# Substitutions in a minibinder against a Paramecium autophagy-related protein

A phenylalanine near the C-terminus marks this site on an autophagy-related protein from Paramecium, alongside a leucine-rich N-terminal stretch and an arginine. The binder is a helical protein of 80 residues. All structures and binding effects here are computed, not measured.

Target: MQTSLTYSLGLKNDSNYQFLTKHTLAKRKELSDKYNNGQQVAVICEPHRLYRQAWAGAGPQLPTLVCVFSKKDPVSSIFQTLKAKLKINQETTLYLLCNNYILQYEQSIGQVYDKYKNHDDGLLYIKYSSQETFGN

Starting binder: SKEEEELDKKAEIIANIFLTKKYVQLIPVYFSLIQENKEDGKVTKKQIRLYKKIIRLLLKKIKDKRIRKILKKVLKILSQ

Predicted starting complex, target first:
């Protein structure tokens, strides 16, 4: 219970990432082989379905990004990288979700990777969304 | 019944967590995910009962109009 409301509410196991359907396992392994090592990890960042729906028509399609981070870096660096690459106002609150678990800013990317990596390809998958997306 | 009593206890624990300062602002996030799962057909009858119990407990305590609107919306969807 105290570990995660996601688990208590029965919301885990959202592994529905568009990247998995768009790229073969072999291609995804090539990315992991190219970028992953003992010190860094490739992270696939795509918009949550609800954010894509809320964004529709508001501007260019929200992208899927392949980003590389040091495992020692905090999750907050993912937030900053995404805000910069998406040109999102710094005052906008983003949420990052791994399989419907809300990531905490102070977690290290290595901790998140060890817990949530895709065991078939070695990549880490996250979904991004803004606060406005939820509740509308 | 024992099953219903266990759901009541679980709902109370979860609602009390949501009522803390940290988690009250996450209600829109979690209940939007619940709505998405319901629309995708991924929610069991037992989960629907649990979610409704949580929403009713939260509506007794929460005064924020935006959060109340979201909770009422999801309650309606769970009742379909």
């Amino acid at each position: 219970m105290q570990t995660s409301l996601t688990y208590s509410l029965g919301l885990k196991n959202d592994s529905n990432y568009q990247f998995l359907t768009k790229h073969t396992l072999a291609k995804r392994k090539e990315l992991s082989d190219k970028y992953n090592n003992g010190q860094q990890v490739a992270v696939i960042c795509e918009p949550h379905r609800l954010y894509r729906q809320a964004w529709a028509g508001a501007g260019p399609q929200l992208p899927t990004l392949v980003c590389v981070f040091s495992k020692k870096d905090p999750v907050s660096s993912i937030f900053q990288t995404l805000k910069a690459k998406l040109k999102i106002n710094q005052e906008t609150t983003l949420y990052l979700l791994c399989n419907n678990y809300i990531l905490q800013y102070e977690q290290s990317i290595g901790q998140v990777y060890d817990k949530y990596k895709n065991h078939d390809d070695g990549l880490l998958y996250i979904k991004y969304s803004s606060q406005e997306t939820f509740g509308n | 019944s024992k099953e219903e009593e266990e759901l009541d206890k679980k709902a109370e624990i979860i609602a009390n967590i949501f009522l803390t300062k940290k988690y009250v602002q996450l209600i829109p996030v979690y209940f939007s995910l619940i709505q998405e799962n319901k629309e995708d057909g991924k929610v069991t009858k037992k989960q629907i009962r649990l979610y409704k119990k949580i929403i009713r407990l939260l509506l007794k305590k929460i005064k924020d109009k935006r959060i109340r609107k979201i909770l009422k919306k999801v309650l309606k969807i769970l009742s379909q």

Each variant is built from and compared with the incumbent, the best design so far. Substitutions are always in the binder.

## Leu33Val/Glu36Ile/Leu50Val

Problem: Is Leu33Val/Glu36Ile/Leu50Val expected to keep, gain or lose binding?

Solution: It is predicted to lose heavily, with no reliable complex. In the incumbent, Leu33 meets target Leu11, Leu97 and Asn100, Glu36 forms a salt bridge with target Arg49, and Leu50 grazes target Ser8. The new β-branched residues suit helices less well, but none can be blamed individually.

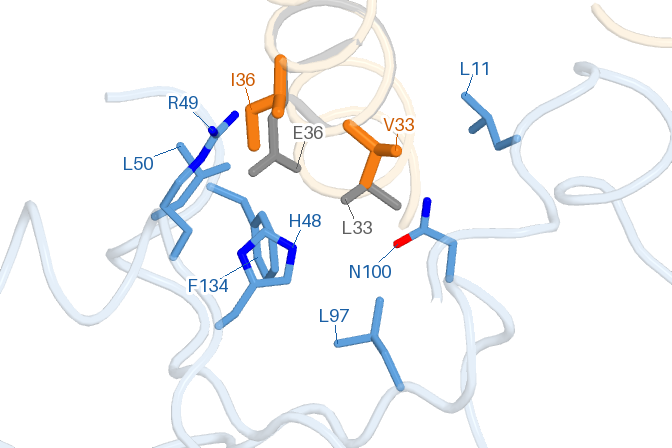
Leu33Val and Glu36Ile near target Leu11, Arg49 and Leu97, with old side chains gray, new ones orange and target residues blue. Each close-up shows one of several predicted models, with close polar atoms joined by dashes; only those that persist from model to model count as bonds in the text.

## Ile17Val

Problem: How does Ile17Val affect the computed favourability of binding?

Solution: It is essentially unaffected, so Ile17 stays. Valine is a carbon smaller but still reaches target Leu5.

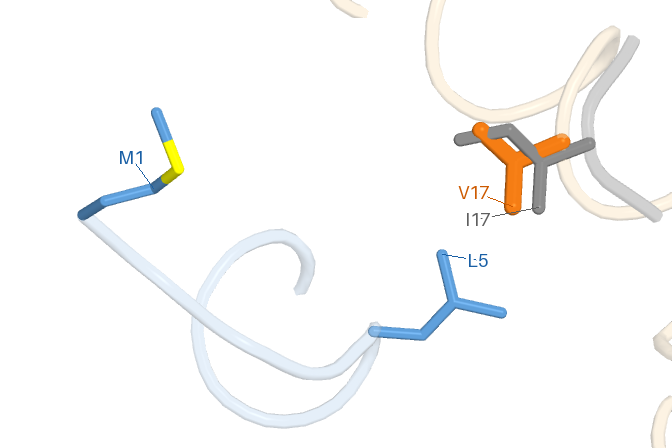
Ile17Val beside target Met1 and Leu5.

## Ile13Ala

Problem: Does Ile13Ala impair predicted binding?

Solution: No, it is left intact. Neither residue makes lasting contact with the target, and the incumbent stands.

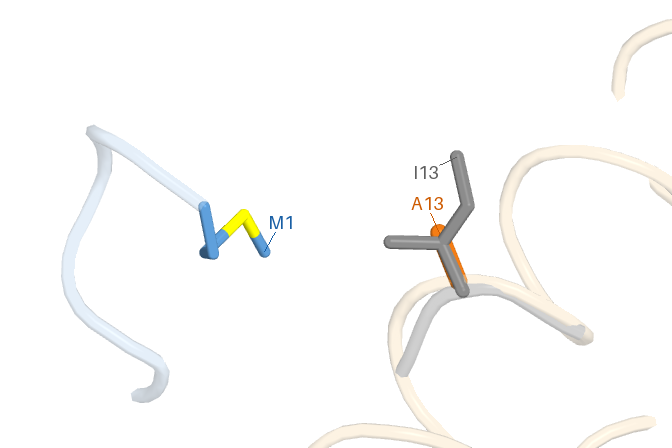
Ile13Ala with target Met1.

## Leu50Tyr

Problem: Should we expect Leu50Tyr to keep, gain or lose binding?

Solution: It likely keeps it, and is not adopted. Where leucine only brushes target Ser8, tyrosine hydrogen-bonds to that residue's backbone and leans on target Leu9. However, binder Ile14 trades both those partners for target Leu5, perhaps cancelling the benefit.

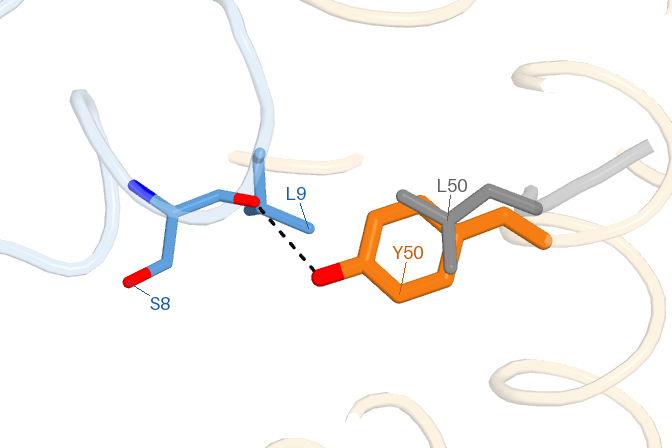
Leu50Tyr beside target Ser8 and Leu9.

## Asn37Gln

Problem: What does Asn37Gln do to the modelled favourability of binding?

Solution: It goes up, making this the incumbent. Asparagine in helix 2 scarcely reaches target Leu11. Glutamine lies against Leu11 and Lys12 of that target loop and hydrogen-bonds to the Lys12 backbone, so its extra methylene seems to supply the missing reach. Binder Glu36 also picks up target Leu50.

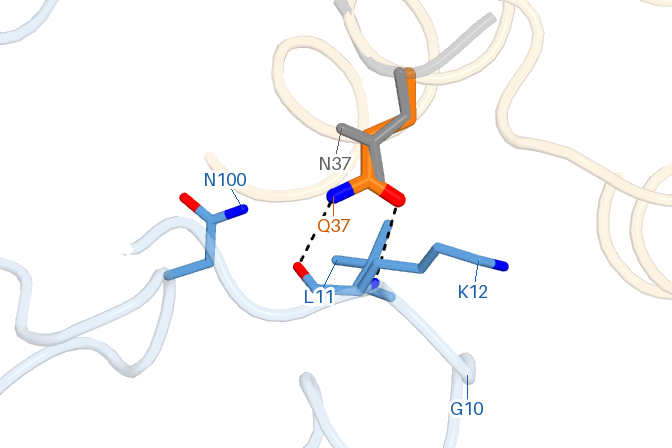
Asn37Gln beside target Leu11 and Lys12.

## Tyr23His/Phe31Met/Glu36Leu

Problem: Does Tyr23His/Phe31Met/Glu36Leu impair computed binding?

Solution: No, it improves, and all three substitutions carry forward. His23 keeps tyrosine's contact with target Leu5, while position 31 makes no steady contact either way. Leu36 gives up the salt bridge but still rests against target Arg49 and Leu50, and binder Lys10 loses its hydrogen bond to target Ser8. Leucine plausibly suits arginine's aliphatic stem, though this variant cannot apportion credit.

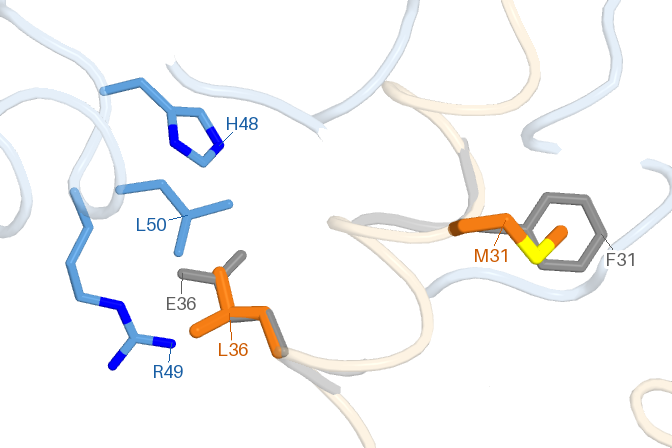
Glu36Leu and Phe31Met with target His48, Arg49 and Leu50.

## Lys73Leu

Problem: Is Lys73Leu predicted to keep, gain or lose binding?

Solution: It likely loses binding, so Lys73 stays. From helix 4, lysine hydrogen-bonds to the backbone of the target's terminal Asn136. Leucine has no side-chain donor and falls out of contact.

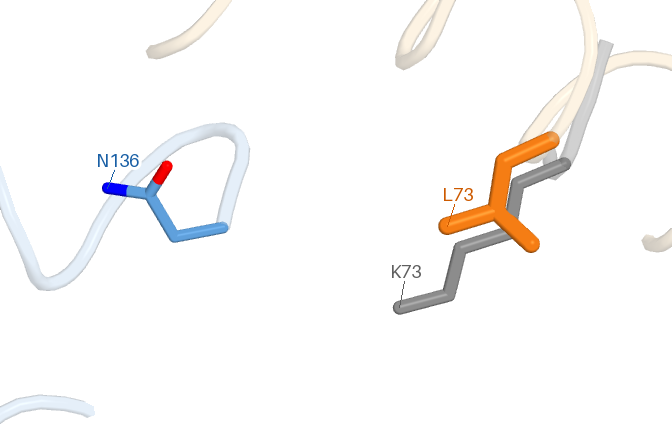
Lys73Leu beside target Asn136.

## Pro28Ser

Problem: How does the predicted favourability of binding respond to Pro28Ser?

Solution: It drops sharply, leaving no dependable binding mode, and Pro28 is retained. Proline's ring sits against target Phe134. Serine offers less nonpolar surface and less backbone restraint, and either could matter.

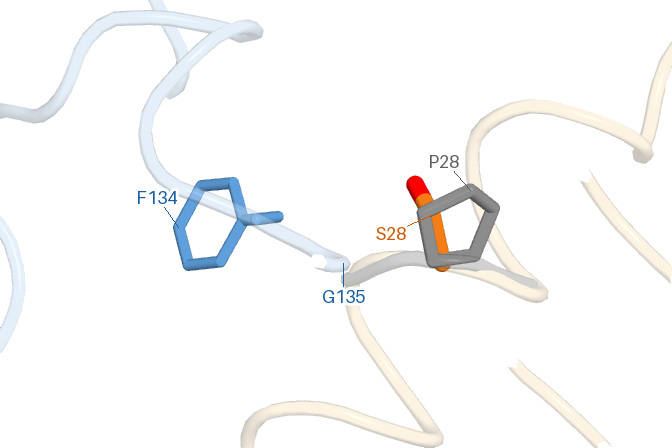
Pro28Ser beside target Phe134 and Gly135.

## Leu36Glu

Problem: Does Leu36Glu impair modelled binding?

Solution: Yes, severely, so Leu36 stays. Glutamate restores the salt bridge to target Arg49 and hydrogen-bonds to target His48. But it loses target Leu50 and approaches the like-charged target Asp14, while binder Ser32 loses its hydrogen bond to target Gly135. These costs apparently outweigh the gains. Earlier incumbents accommodated Glu36, so the penalty may depend on having His23 and Met31.

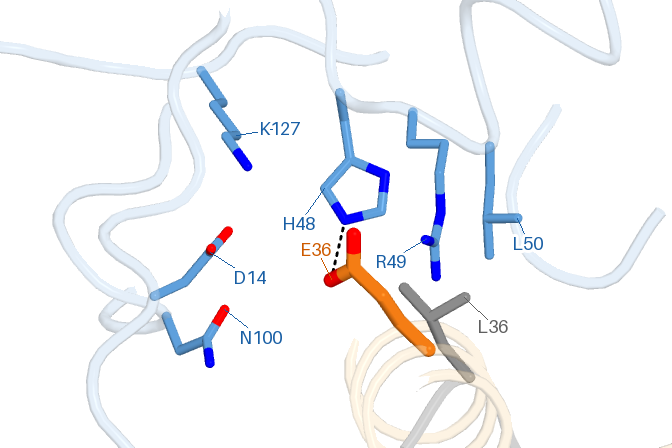
Leu36Glu among target Asp14, His48, Arg49 and Leu50.

## Ile34Val

Problem: Is Ile34Val likely to keep, gain or lose binding in the model?

Solution: It is expected to keep it, and the incumbent is unchanged. Isoleucine touches target Leu9, whereas valine only skims target Leu11, suggesting that the lost contact is dispensable.

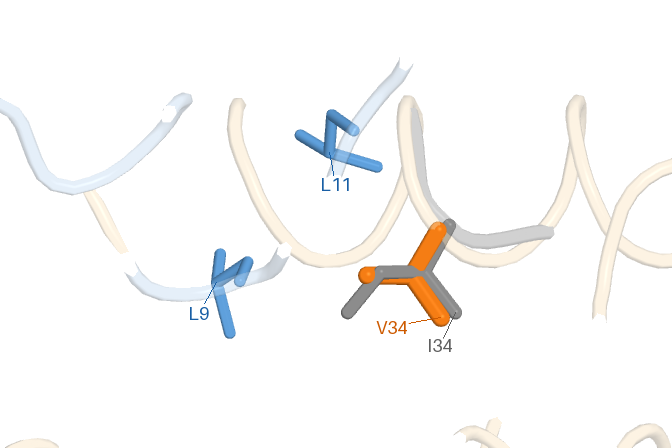
Ile34Val beside target Leu9 and Leu11.

## Leu26Arg

Problem: How does Leu26Arg change the computed favourability of binding?

Solution: It hardly changes, and Leu26 stays. Leucine contacts target Tyr95 and Ile102. Arginine keeps Ile102 and exchanges Tyr95 for a hydrogen bond to target Gln104, apparently an even trade.

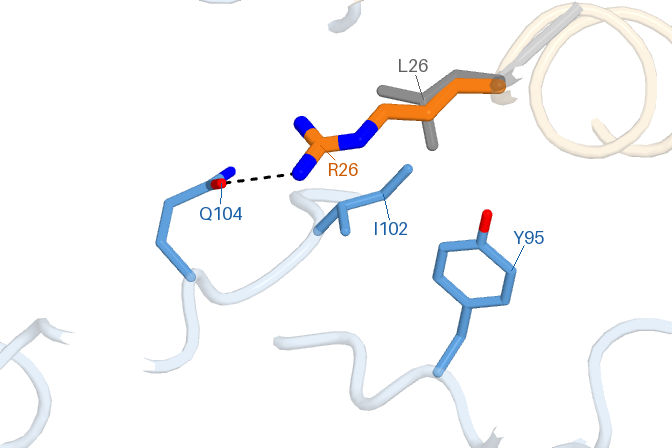
Leu26Arg near target Tyr95, Ile102 and Gln104.

## Tyr30Phe

Problem: Does Tyr30Phe impair predicted binding?

Solution: Yes, drastically: no credible complex emerges, and Tyr30 remains. Tyrosine nestles among target Leu5, Thr6, Leu9 and Ile102. Phenylalanine lacks only the hydroxyl, yet that group has no identified hydrogen bond to the target, so the contacts leave the size of the loss unexplained.

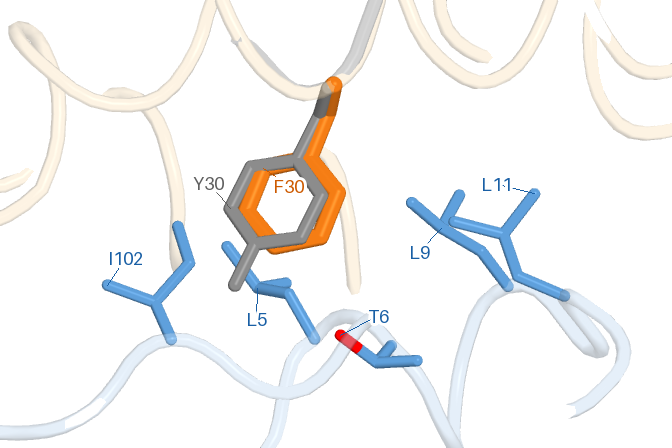
Tyr30Phe among target Leu5, Thr6, Leu9 and Ile102.

## Pro28Lys

Problem: Would Pro28Lys be expected to keep, gain or lose binding?

Solution: It is predicted to lose badly, without a trustworthy placement, and is discarded. Long, charged lysine fares like small serine, suggesting that proline's compact, rigid ring is what suits this spot against target Phe134.

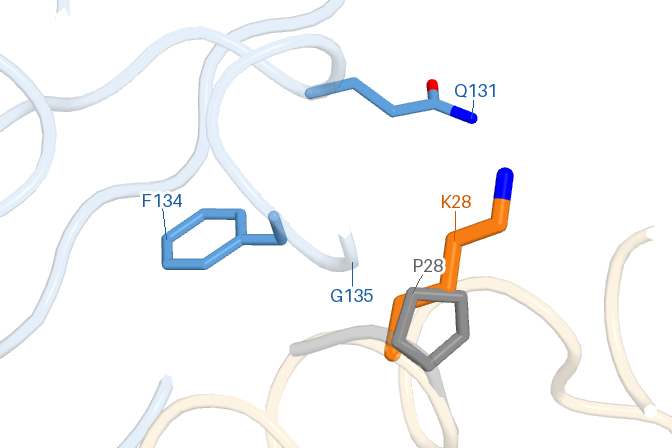
Pro28Lys near target Gln131, Phe134 and Gly135.

## Tyr30Met

Problem: What happens to the modelled favourability of binding with Tyr30Met?

Solution: It falls steeply, the complex becomes uncertain, and Tyr30 stays. Flexible methionine does not stand in for tyrosine among target Leu5, Thr6, Leu9 and Ile102. Taken with phenylalanine, this implies that neither hydrophobicity nor an aromatic ring alone suffices.

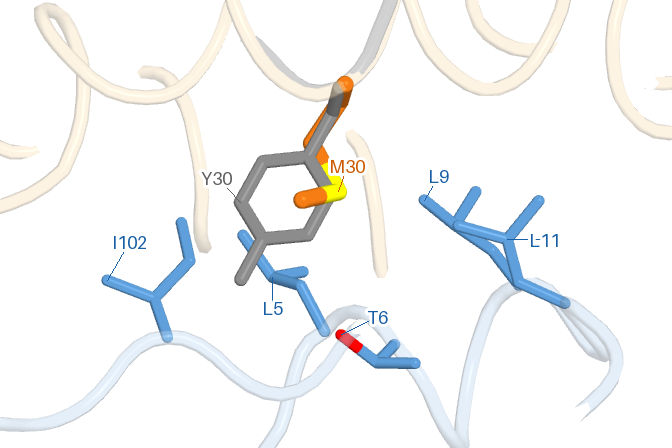
Tyr30Met among target Leu5, Thr6, Leu9 and Ile102.

## Ile70Asn

Problem: Does Ile70Asn impair computed binding?

Solution: No, it improves, giving a new incumbent. Both residues touch target Gly135, but binder Pro28 now adds a backbone-to-backbone hydrogen bond with that glycine, while binder Phe18 loses target Leu9. A polar neighbour may let the target's tail settle more comfortably.

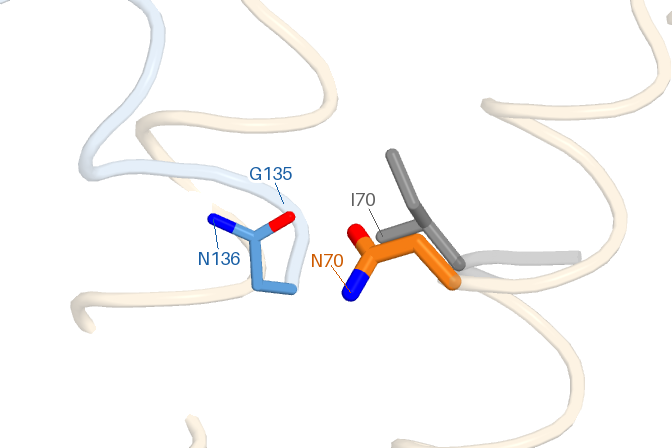
Ile70Asn beside target Gly135 and Asn136.

## Leu33Met/Leu36Ile/Gln47Asp

Problem: Is Leu33Met/Leu36Ile/Gln47Asp expected to keep, gain or lose binding?

Solution: It likely loses binding and is set aside. Met33 keeps target Leu11 and Asn100 but misses Leu97, and Ile36 keeps target Leu50 but misses Arg49. Asp47 lacks glutamine's hydrogen bond to the target Gly10 backbone and merely grazes target Lys12. Elsewhere in the binder, Phe18 and Leu26 gain contacts, but Pro28 loses its hydrogen bond and Ile34 loses target Leu9. No single cause is isolated.

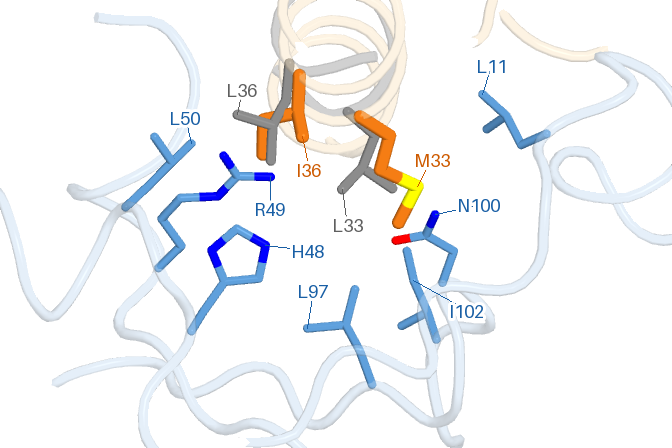
Leu33Met and Leu36Ile near target Leu11, Arg49, Leu50 and Leu97.

## Lys42Met/Tyr51Gln/Arg66Met

Problem: How does Lys42Met/Tyr51Gln/Arg66Met affect the predicted favourability of binding?

Solution: It plunges, with no convincing complex, so the incumbent holds. Lys42 only brushes target Lys12, but Tyr51 leans on target Leu9 and hydrogen-bonds to its backbone, and Arg66 hydrogen-bonds to the target Phe134 backbone. Losing those anchors is a plausible cause, though neither is tested alone.

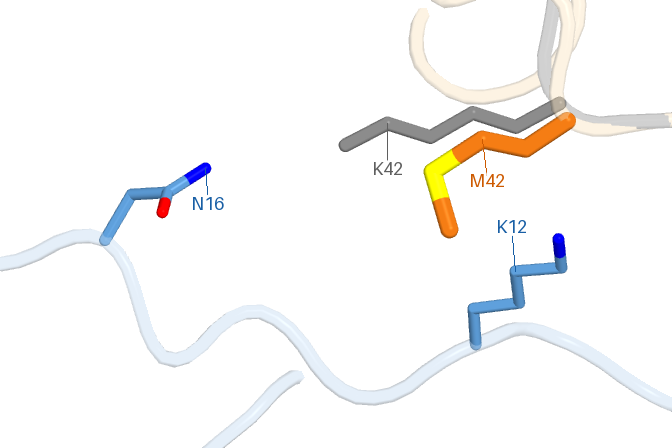
Lys42Met near target Lys12 and Asn16.

## Tyr30Phe/Leu33Pro/Gln37Leu

Problem: Does Tyr30Phe/Leu33Pro/Gln37Leu impair modelled binding?

Solution: Yes, greatly, and with no reliable arrangement it is dropped. Tyr30Phe alone was already very damaging in an earlier incumbent. In addition, proline may distort helix 2 where Leu33 meets target Leu11, Leu97 and Asn100, and Leu37 cannot make glutamine's hydrogen bond to target Lys12.

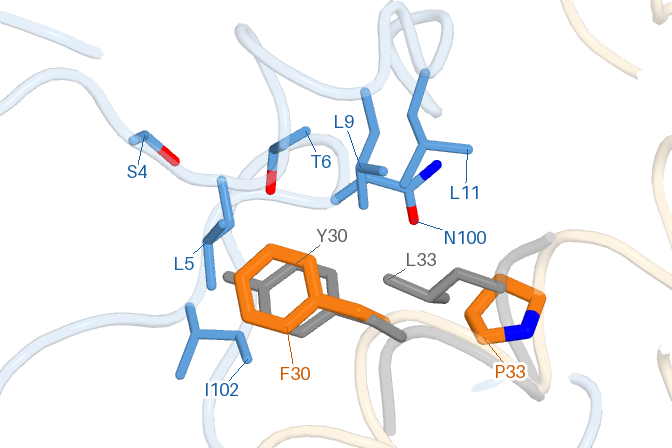
Tyr30Phe and Leu33Pro near target Leu5, Leu9, Leu11 and Asn100.

## What this target wants

The best design carries Tyr23His/Phe31Met/Glu36Leu/Asn37Gln/Ile70Asn. It is predicted to bind far better than the start, with a confidently modelled interface.

Final binder: SKEEEELDKKAEIIANIFLTKKHVQLIPVYMSLIQLQKEDGKVTKKQIRLYKKIIRLLLKKIKDKRIRKNLKKVLKILSQ

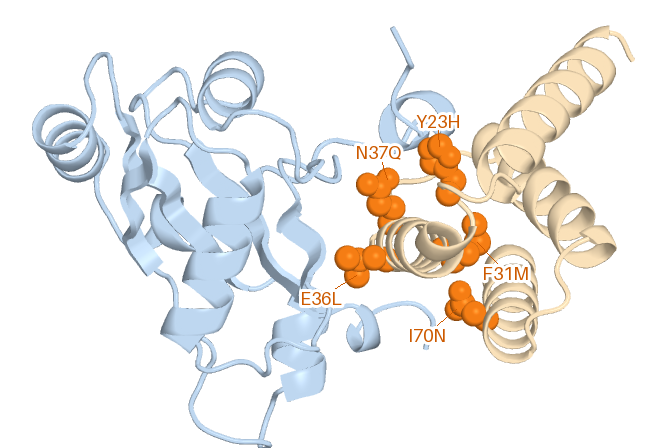
The final complex, with the target pale blue, the binder pale orange and side chains that differ from the start as orange spheres.

The predictions favour an interface centred on binder helix 2: proline at 28 against target Phe134, tyrosine at 30 against the target's N-terminal helix and Ile102, and leucine at 36 against target Arg49 and Leu50. Leucine at 33 also looks worth keeping, although it is only ever changed alongside other residues.

Around that core, they favour side chains that hydrogen-bond to the target's backbone. Gln37 and Lys73 have direct support, while Gln47, Tyr51 and Arg66 are supported only by combined substitutions. Beside the target's tail, polar asparagine at 70 does better than isoleucine. Binder positions 13, 17, 26, 34 and 50 each tolerate the one alternative tested alone, without gain.

The predictions argue against replacing Pro28 or Tyr30, even conservatively in tyrosine's case, and against removing the donor at 73. They also disfavour returning glutamate to position 36, where a salt bridge to target Arg49 comes with a negative charge close to target Asp14.